User: The target is a bacterial antibiotic biosynthesis monooxygenase.

Target sequence: MSHPTEIDKTKRDMREEPIVLVSRFKPQAGMETALYNELYEIAQQSRQEAGCQLYIMHQAVDDQVTILLYVVWENQAALNFHQQTDYFKQFIAKSDTLLAAPIDVSLWSEVSR

Starting minibinder: SLEELEEEMEELAEEAEEAEDEEEFEEIVEEAREKLEEFRELYKKTKSGKSFLYYLNFLSYYRQIQNYYRRFLQ

Backbone model:
Amino acid sequence: MSHPTEIDKTKRDMREEPIVLVSRFKPQAGMETALYNELYEIAQQSRQEAGCQLYIMHQAVDDQVTILLYVVWENQAALNFHQQTDYFKQFIAKSDTLLAAPIDVSLWSEVSR
Amino acid sequence: SLEELEEEMEELAEEAEEAEDEEEFEEIVEEAREKLEEFRELYKKTKSGKSFLYYLNFLSYYRQIQNYYRRFLQ
């Protein structure tokens, strides 16, 4: 026989669920290849992180320069670790010169397969 | 500022972790949604790699609040 106990804060902690992160990058004119190469290198390194469950890099069909990343991090700690890597920090430092617009980012939860 | 909004969302996530009744939770969720709209409006006007870092942290706190609320309602 099982029933909920009063206040179990460990069951409320949702930090262990996967984080689905979708982001889009629009290059400045003349930076299309540079942005692609930077993101390609980051993707290669990021896929080696223990907390990276999926990392897919897409190119927009219509404009052929916008890049979409679909990434699944194991949990919040995995995303935090990614943000502390040297290659992530190096990209952030270059991003103002590579991008035409702020990175479009959103988080998603899987609700069905 | 984006940094300020990020800190405020972190505070809301801490409040959500401790919330014990539905009315308190709903107020936290509503405030979080208002701050999300505020953040997005400011973010559109900002072109900086550091802004992206604030956004990632901000969204992570917002996700925590929404997940706490979903679990609370079950």

Reply: All structures and binding changes here are computed predictions, unconfirmed by measurement.

User: If the binder acquires T46K/K50M/Y55A, which way does binding move?

Reply: Upward, by prediction, so this becomes the parent sequence. Y55A in helix 3 gives up most of its contact with target V105, while binder K47 and G49 gain contacts with target A101 and S95. Less bulk may let the helix settle, though no replacement is tested alone.

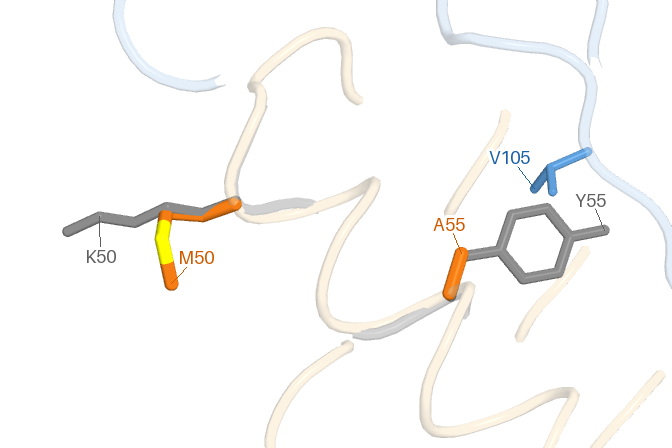
Y55A and K50M with target V105, showing old side chains in gray, new ones in orange and target residues in blue. Each close-up shows one of several predicted models, with close polar atoms joined by dashes; the text follows the consensus of the predictions, so the two can differ.

User: What affinity change is expected for E20L/F25W/K47F/F72I?

Reply: A large predicted decrease. Binder loop residue K47 hydrogen-bonds to the backbone of target D96 and L99. Phenylalanine cannot, and instead lies against target I92, I103 and V105 in a different binding pose.

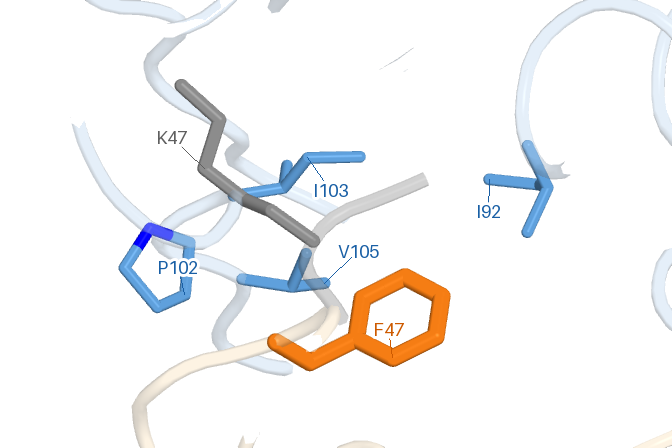
K47F near target I92, I103 and V105, with the old binder overlaid on the new pose.

User: With L53V/L56I/S60T, does binding stay the same?

Reply: No, it is predicted to increase, and these helix 3 replacements join the parent sequence. V53 keeps target F88 and I92, I56 trades target F88 for L79, and T60 exchanges a hydrogen bond to target Q76 for packing against Q76 and L107. Compact branched side chains may suit this largely hydrophobic surface.

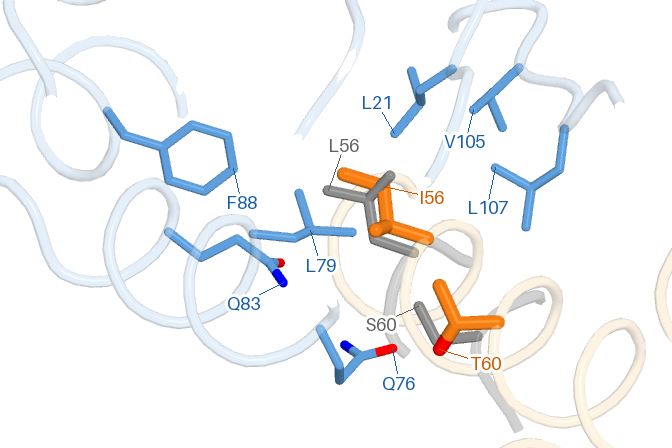
L56I and S60T among target L21, Q76, L79 and L107.

User: Where does E17Y/D21I/G49R take binding?

Reply: Sharply downward, the prediction suggests. The binder cannot be placed reliably, so contacts offer no explanation. Possibly it misses the salt bridge from its E17 to target R15, or arginine crowds the spot where G49 approaches target S95.

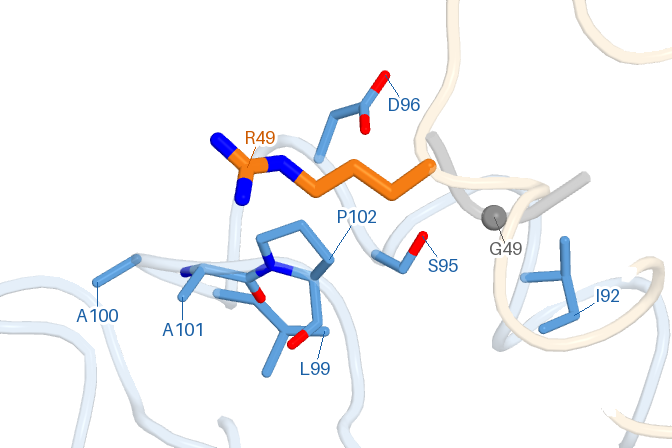
G49R near target I92, S95 and D96.

User: What is expected of K46I/M50W/I56W/F72V?

Reply: A large drop in modelled affinity. Binder W56 adds contacts with target H82, F88 and V105, and W50 leans on target I92. Touching more need not mean fitting better, and these rings may be too bulky.

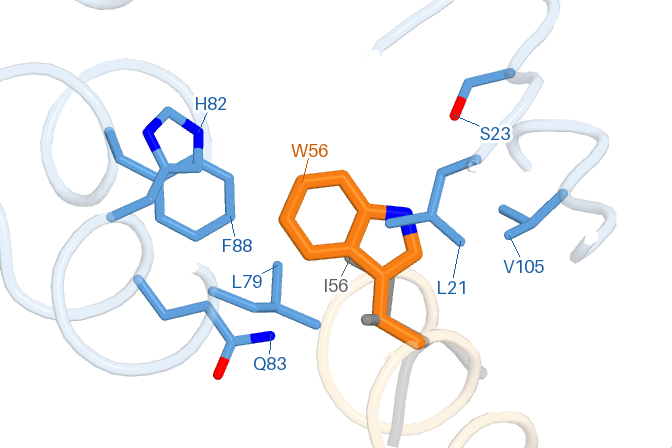
I56W among target L21, L79, H82 and F88.

User: Would A19D/N67F/Y68Q leave binding unchanged?

Reply: No, predicted binding falls steeply. Binder positions 19 and 68 lose their hydrogen bonds to target R12, and Q68 no longer covers target M14. F67 reaches both residues but apparently cannot compensate.

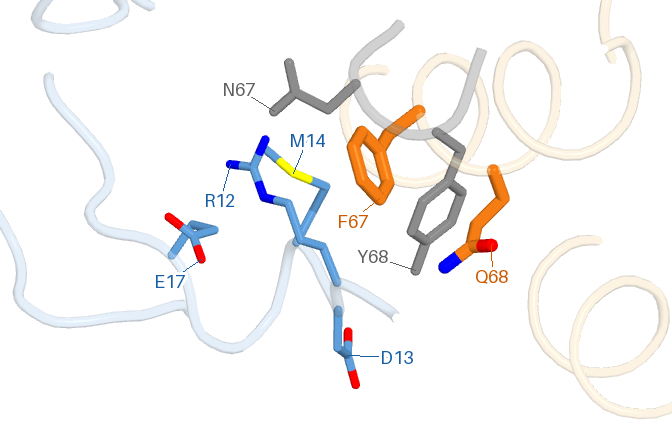
N67F and Y68Q beside target R12 and M14.

User: Which way does binding go with K44Q/K47L/F52W/F72V?

Reply: Downward, by prediction. Binder W52 gains a hydrogen bond to target S23 and more hydrophobic neighbours. However, K47L removes a salt bridge to target D96 and hydrogen bonds to the target backbone, which may outweigh those gains.

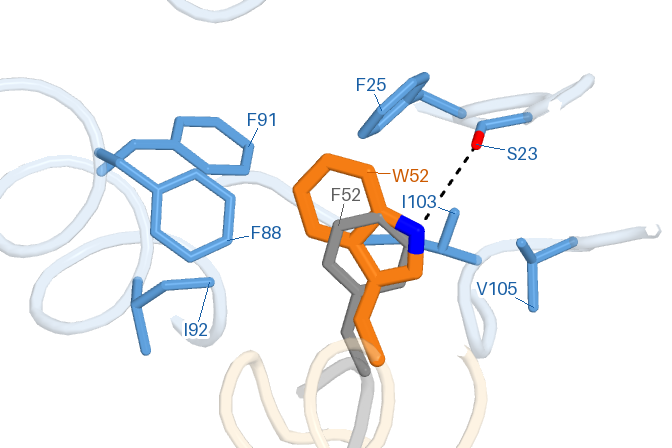
F52W among target S23, F25, F88 and F91.

User: How should affinity respond to E18A/L59I/R71M?

Reply: A decrease is expected. Binder I59 still meets target V105 and L107, but R71M removes a salt bridge to target E17, and binder T60 loses its packing with target Q76. The contacts do not single out a cause.

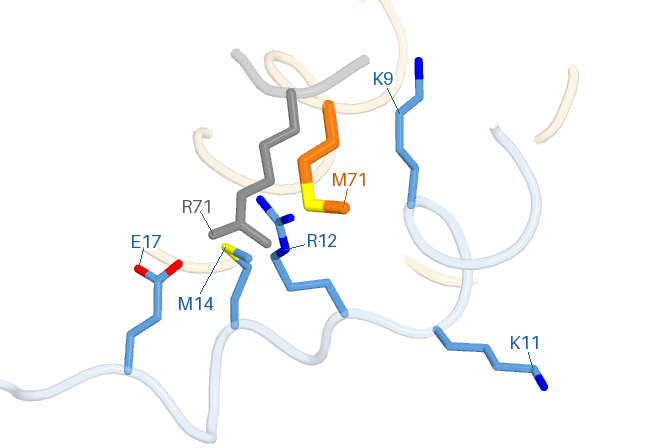
R71M near target R12, M14 and E17.

User: Does binding hold steady with Y43W/K44F/R63F?

Reply: No, it is modelled as much weaker. Y43, in binder helix 2, rests on target P102 and I103 and hydrogen-bonds to the I103 backbone, whereas tryptophan moves to target D104 and V105. R63F also removes bonds to the backbone of target E17 and P18.

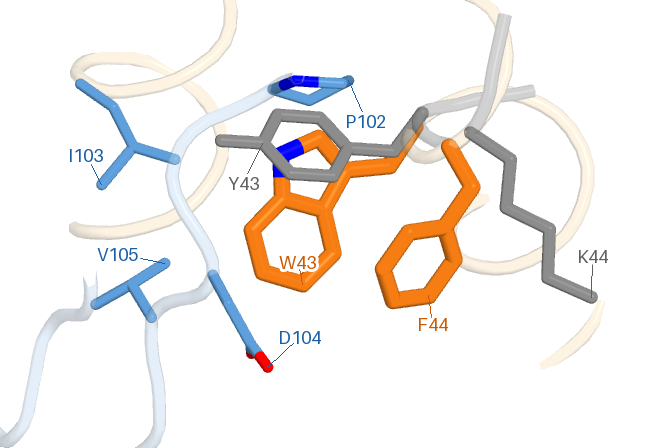
Y43W and K44F along target P102 to V105.

User: Suppose the parent sequence acquires A16L/A55E/N67G/Y68W. Where does binding move?

Reply: Far downward, as computed. Binder positions 67 and 68 lose their packing around target M14, and the bond from Y68 to target R12 disappears. Glycine may also loosen helix 3, while E55 puts a charge against hydrophobic target V105.

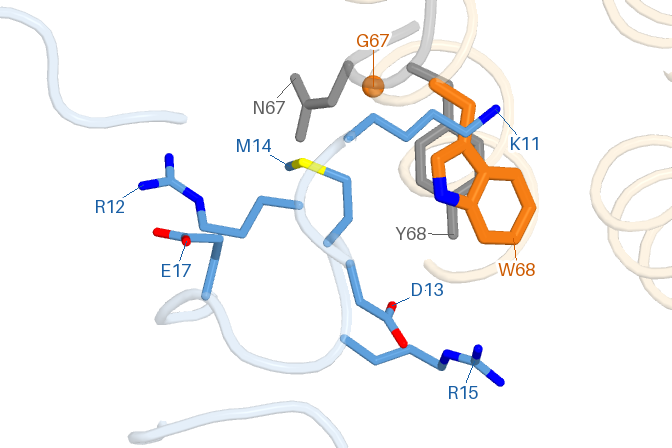
Y68W and N67G near target R12, D13 and M14.

User: What change is expected from E17V/E20A/F25K/Y43K?

Reply: A large loss of predicted affinity. Binder K43 forms a salt bridge with target D104 but abandons the tyrosine's seat on target P102 and I103. E17V also removes the salt bridge to target R15.

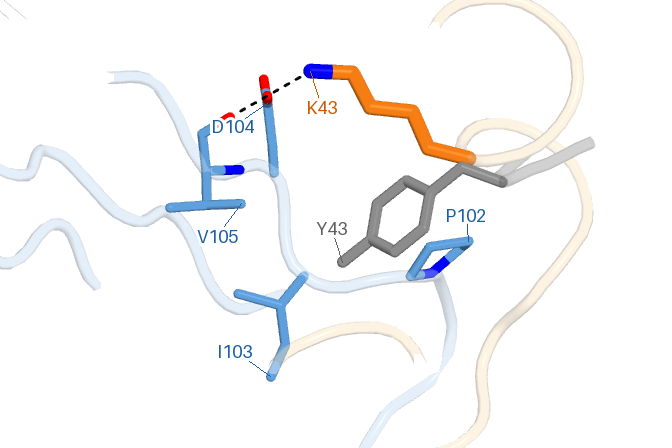
Y43K beside target P102, I103 and D104.

User: If Y43F/K47L/N67V is the only difference, is binding the same?

Reply: No, it is predicted to be far weaker. All three positions keep their packing, but the hydrogen bonds from binder Y43 and K47 vanish, as do salt bridges to target D96 and R15. This suggests that hydrophobic contact alone is insufficient.

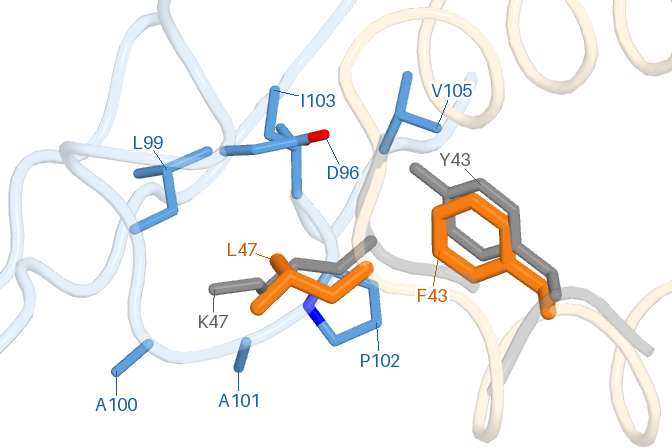
K47L and Y43F near target D96, L99 and I103.

User: In which direction does E18Q/T60H/Q64E push binding?

Reply: Downward, in the prediction. Binder H60 hydrogen-bonds to target Q76 but loses L107, and E64 gives up light contacts with target M14, R15 and Q76. Threonine may better span this boundary between polar and hydrophobic surface.

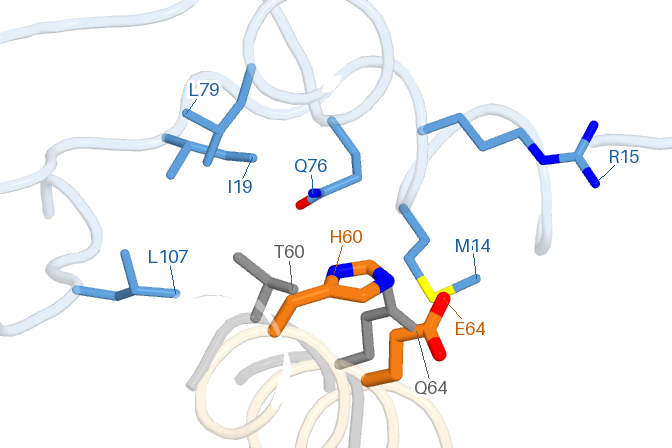
T60H and Q64E near target M14, Q76 and L107.

User: What is the expected affinity change for F52Y/R71Q/F72L?

Reply: None to speak of is predicted, so the parent sequence stays. Binder Y52 keeps the phenylalanine's contacts and adds a hydrogen bond to target S23, while Q71 shifts from target M14 and E17 to K11 and R12.

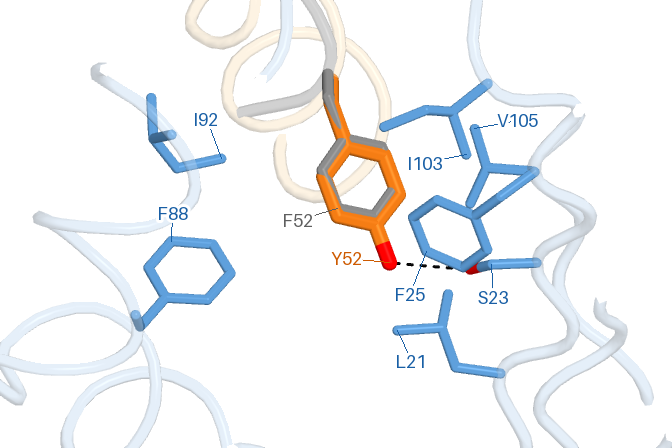
F52Y among target S23, F88, I103 and V105.

User: Is binding unaffected by E20W/F25Y/Y43L?

Reply: No, a decrease is predicted. Binder L43 only grazes target P102 and loses both packing and hydrogen bonding with target I103. A new contact between binder W20 and target H3 seems not to make up for that.

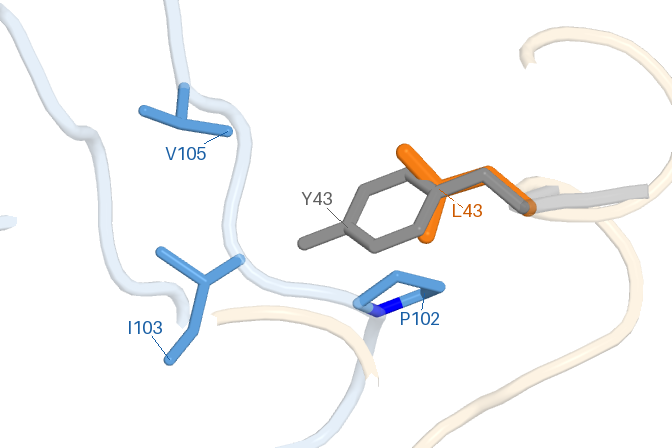
Y43L beside target P102, I103 and V105.

User: Which way would A19G/F25A/R71T move binding?

Reply: Probably nowhere: the prediction is flat, and the parent sequence stays. The binder shifts, with its T71 leaving target M14 for K11 and its backbone at 16, 17 and 19 bonding to that same lysine. Gains and losses may cancel.

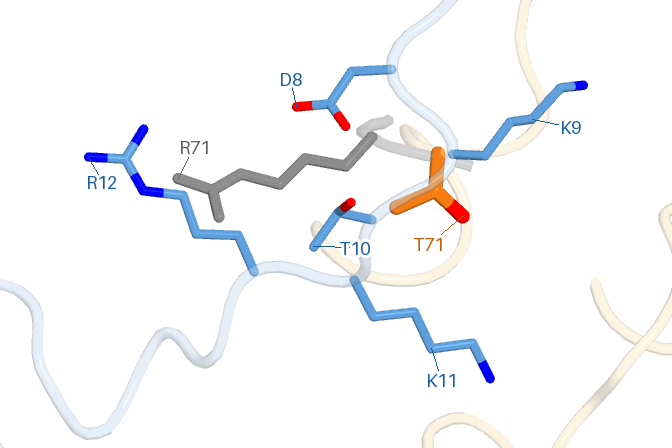
R71T near target K11 and R12, with the old binder overlaid on the new pose.

User: What should R33N/K45H/R63Q/R71N do to affinity?

Reply: An increase is predicted, making this the parent sequence. Binder Q63 and N71 keep target L107 and M14, respectively, but shed the arginines' polar contacts, while N33 and H45 make no lasting contact. Binder Q64 gains a hydrogen bond to target Q76, and Y68 one to the target M14 backbone. Shorter side chains may let these neighbours settle, but this round cannot apportion credit.

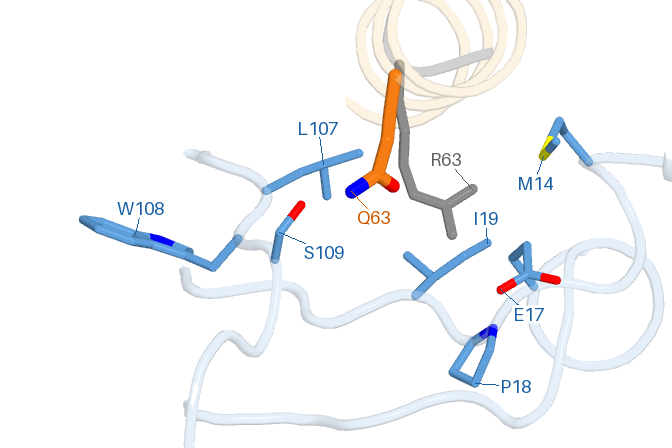
R63Q near target E17, P18 and L107.

User: Would binding remain the same with A16L/K44Y/N57D/Q64N?

Reply: No, modelled binding drops greatly. Binder positions 16, 57 and 64 lose hydrogen bonds to target K11, Q83 and Q76, respectively, and salt bridges to target R15 and D96 disappear. The new bond from binder Y44 to target D104 appears insufficient.

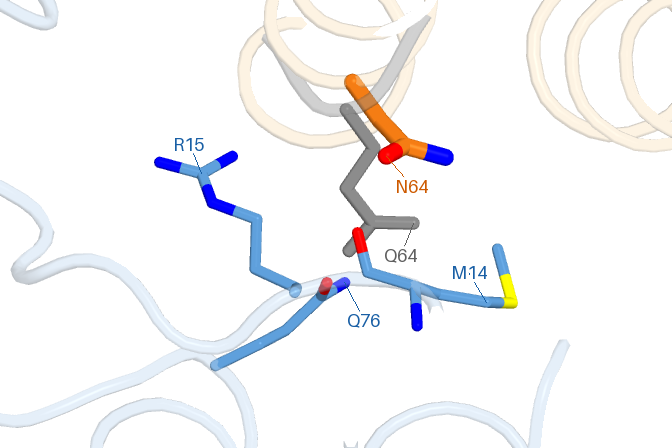
Q64N near target M14, R15 and Q76.

User: Which design is best overall, and what does this target want?

Reply: The best combines T46K/K50M/Y55A, L53V/L56I/S60T and R33N/K45H/R63Q/R71N. It is predicted to bind far better than the start, with a confidently modelled interface.

Final sequence: SLEELEEEMEELAEEAEEAEDEEEFEEIVEEANEKLEEFRELYKHKKSGMSFVYAINFLTYYQQIQNYYRNFLQ

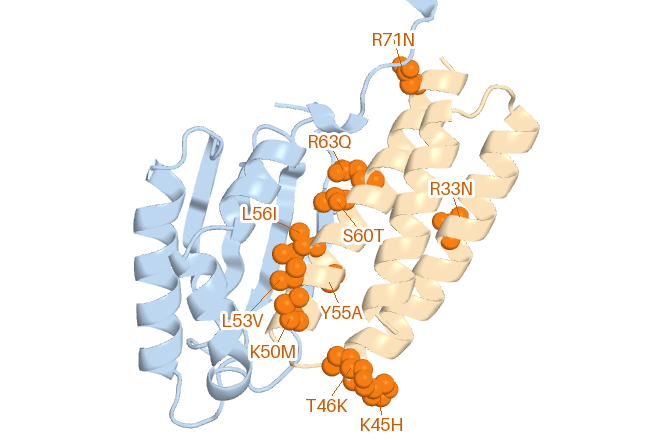
The whole final complex, with the target pale blue, the binder pale orange and side chains that differ from the start as orange spheres.

The predictions favor a binder helix 3 with an aromatic ring at 52 and moderately sized V53, I56, L59 and T60, covering target L21, L79, F88, I92, V105 and L107. Beside that patch, they favor side chains that both pack and hydrogen-bond: Y43 at target P102 and I103, K47 at target D96 and L99, and Y68, supported by N67, at target M14. Binder E17, N57 and Q64 supply polar partners for target R15, Q83 and Q76, and neutral amides serve at 63 and 71.

They disfavor replacing binder Y43, K47 or Y68, adding bulk at 49 or 56, and trading hydrogen bonds at 43 and 47 for purely hydrophobic contact. Because every round combines replacements, these preferences for individual positions remain inferences.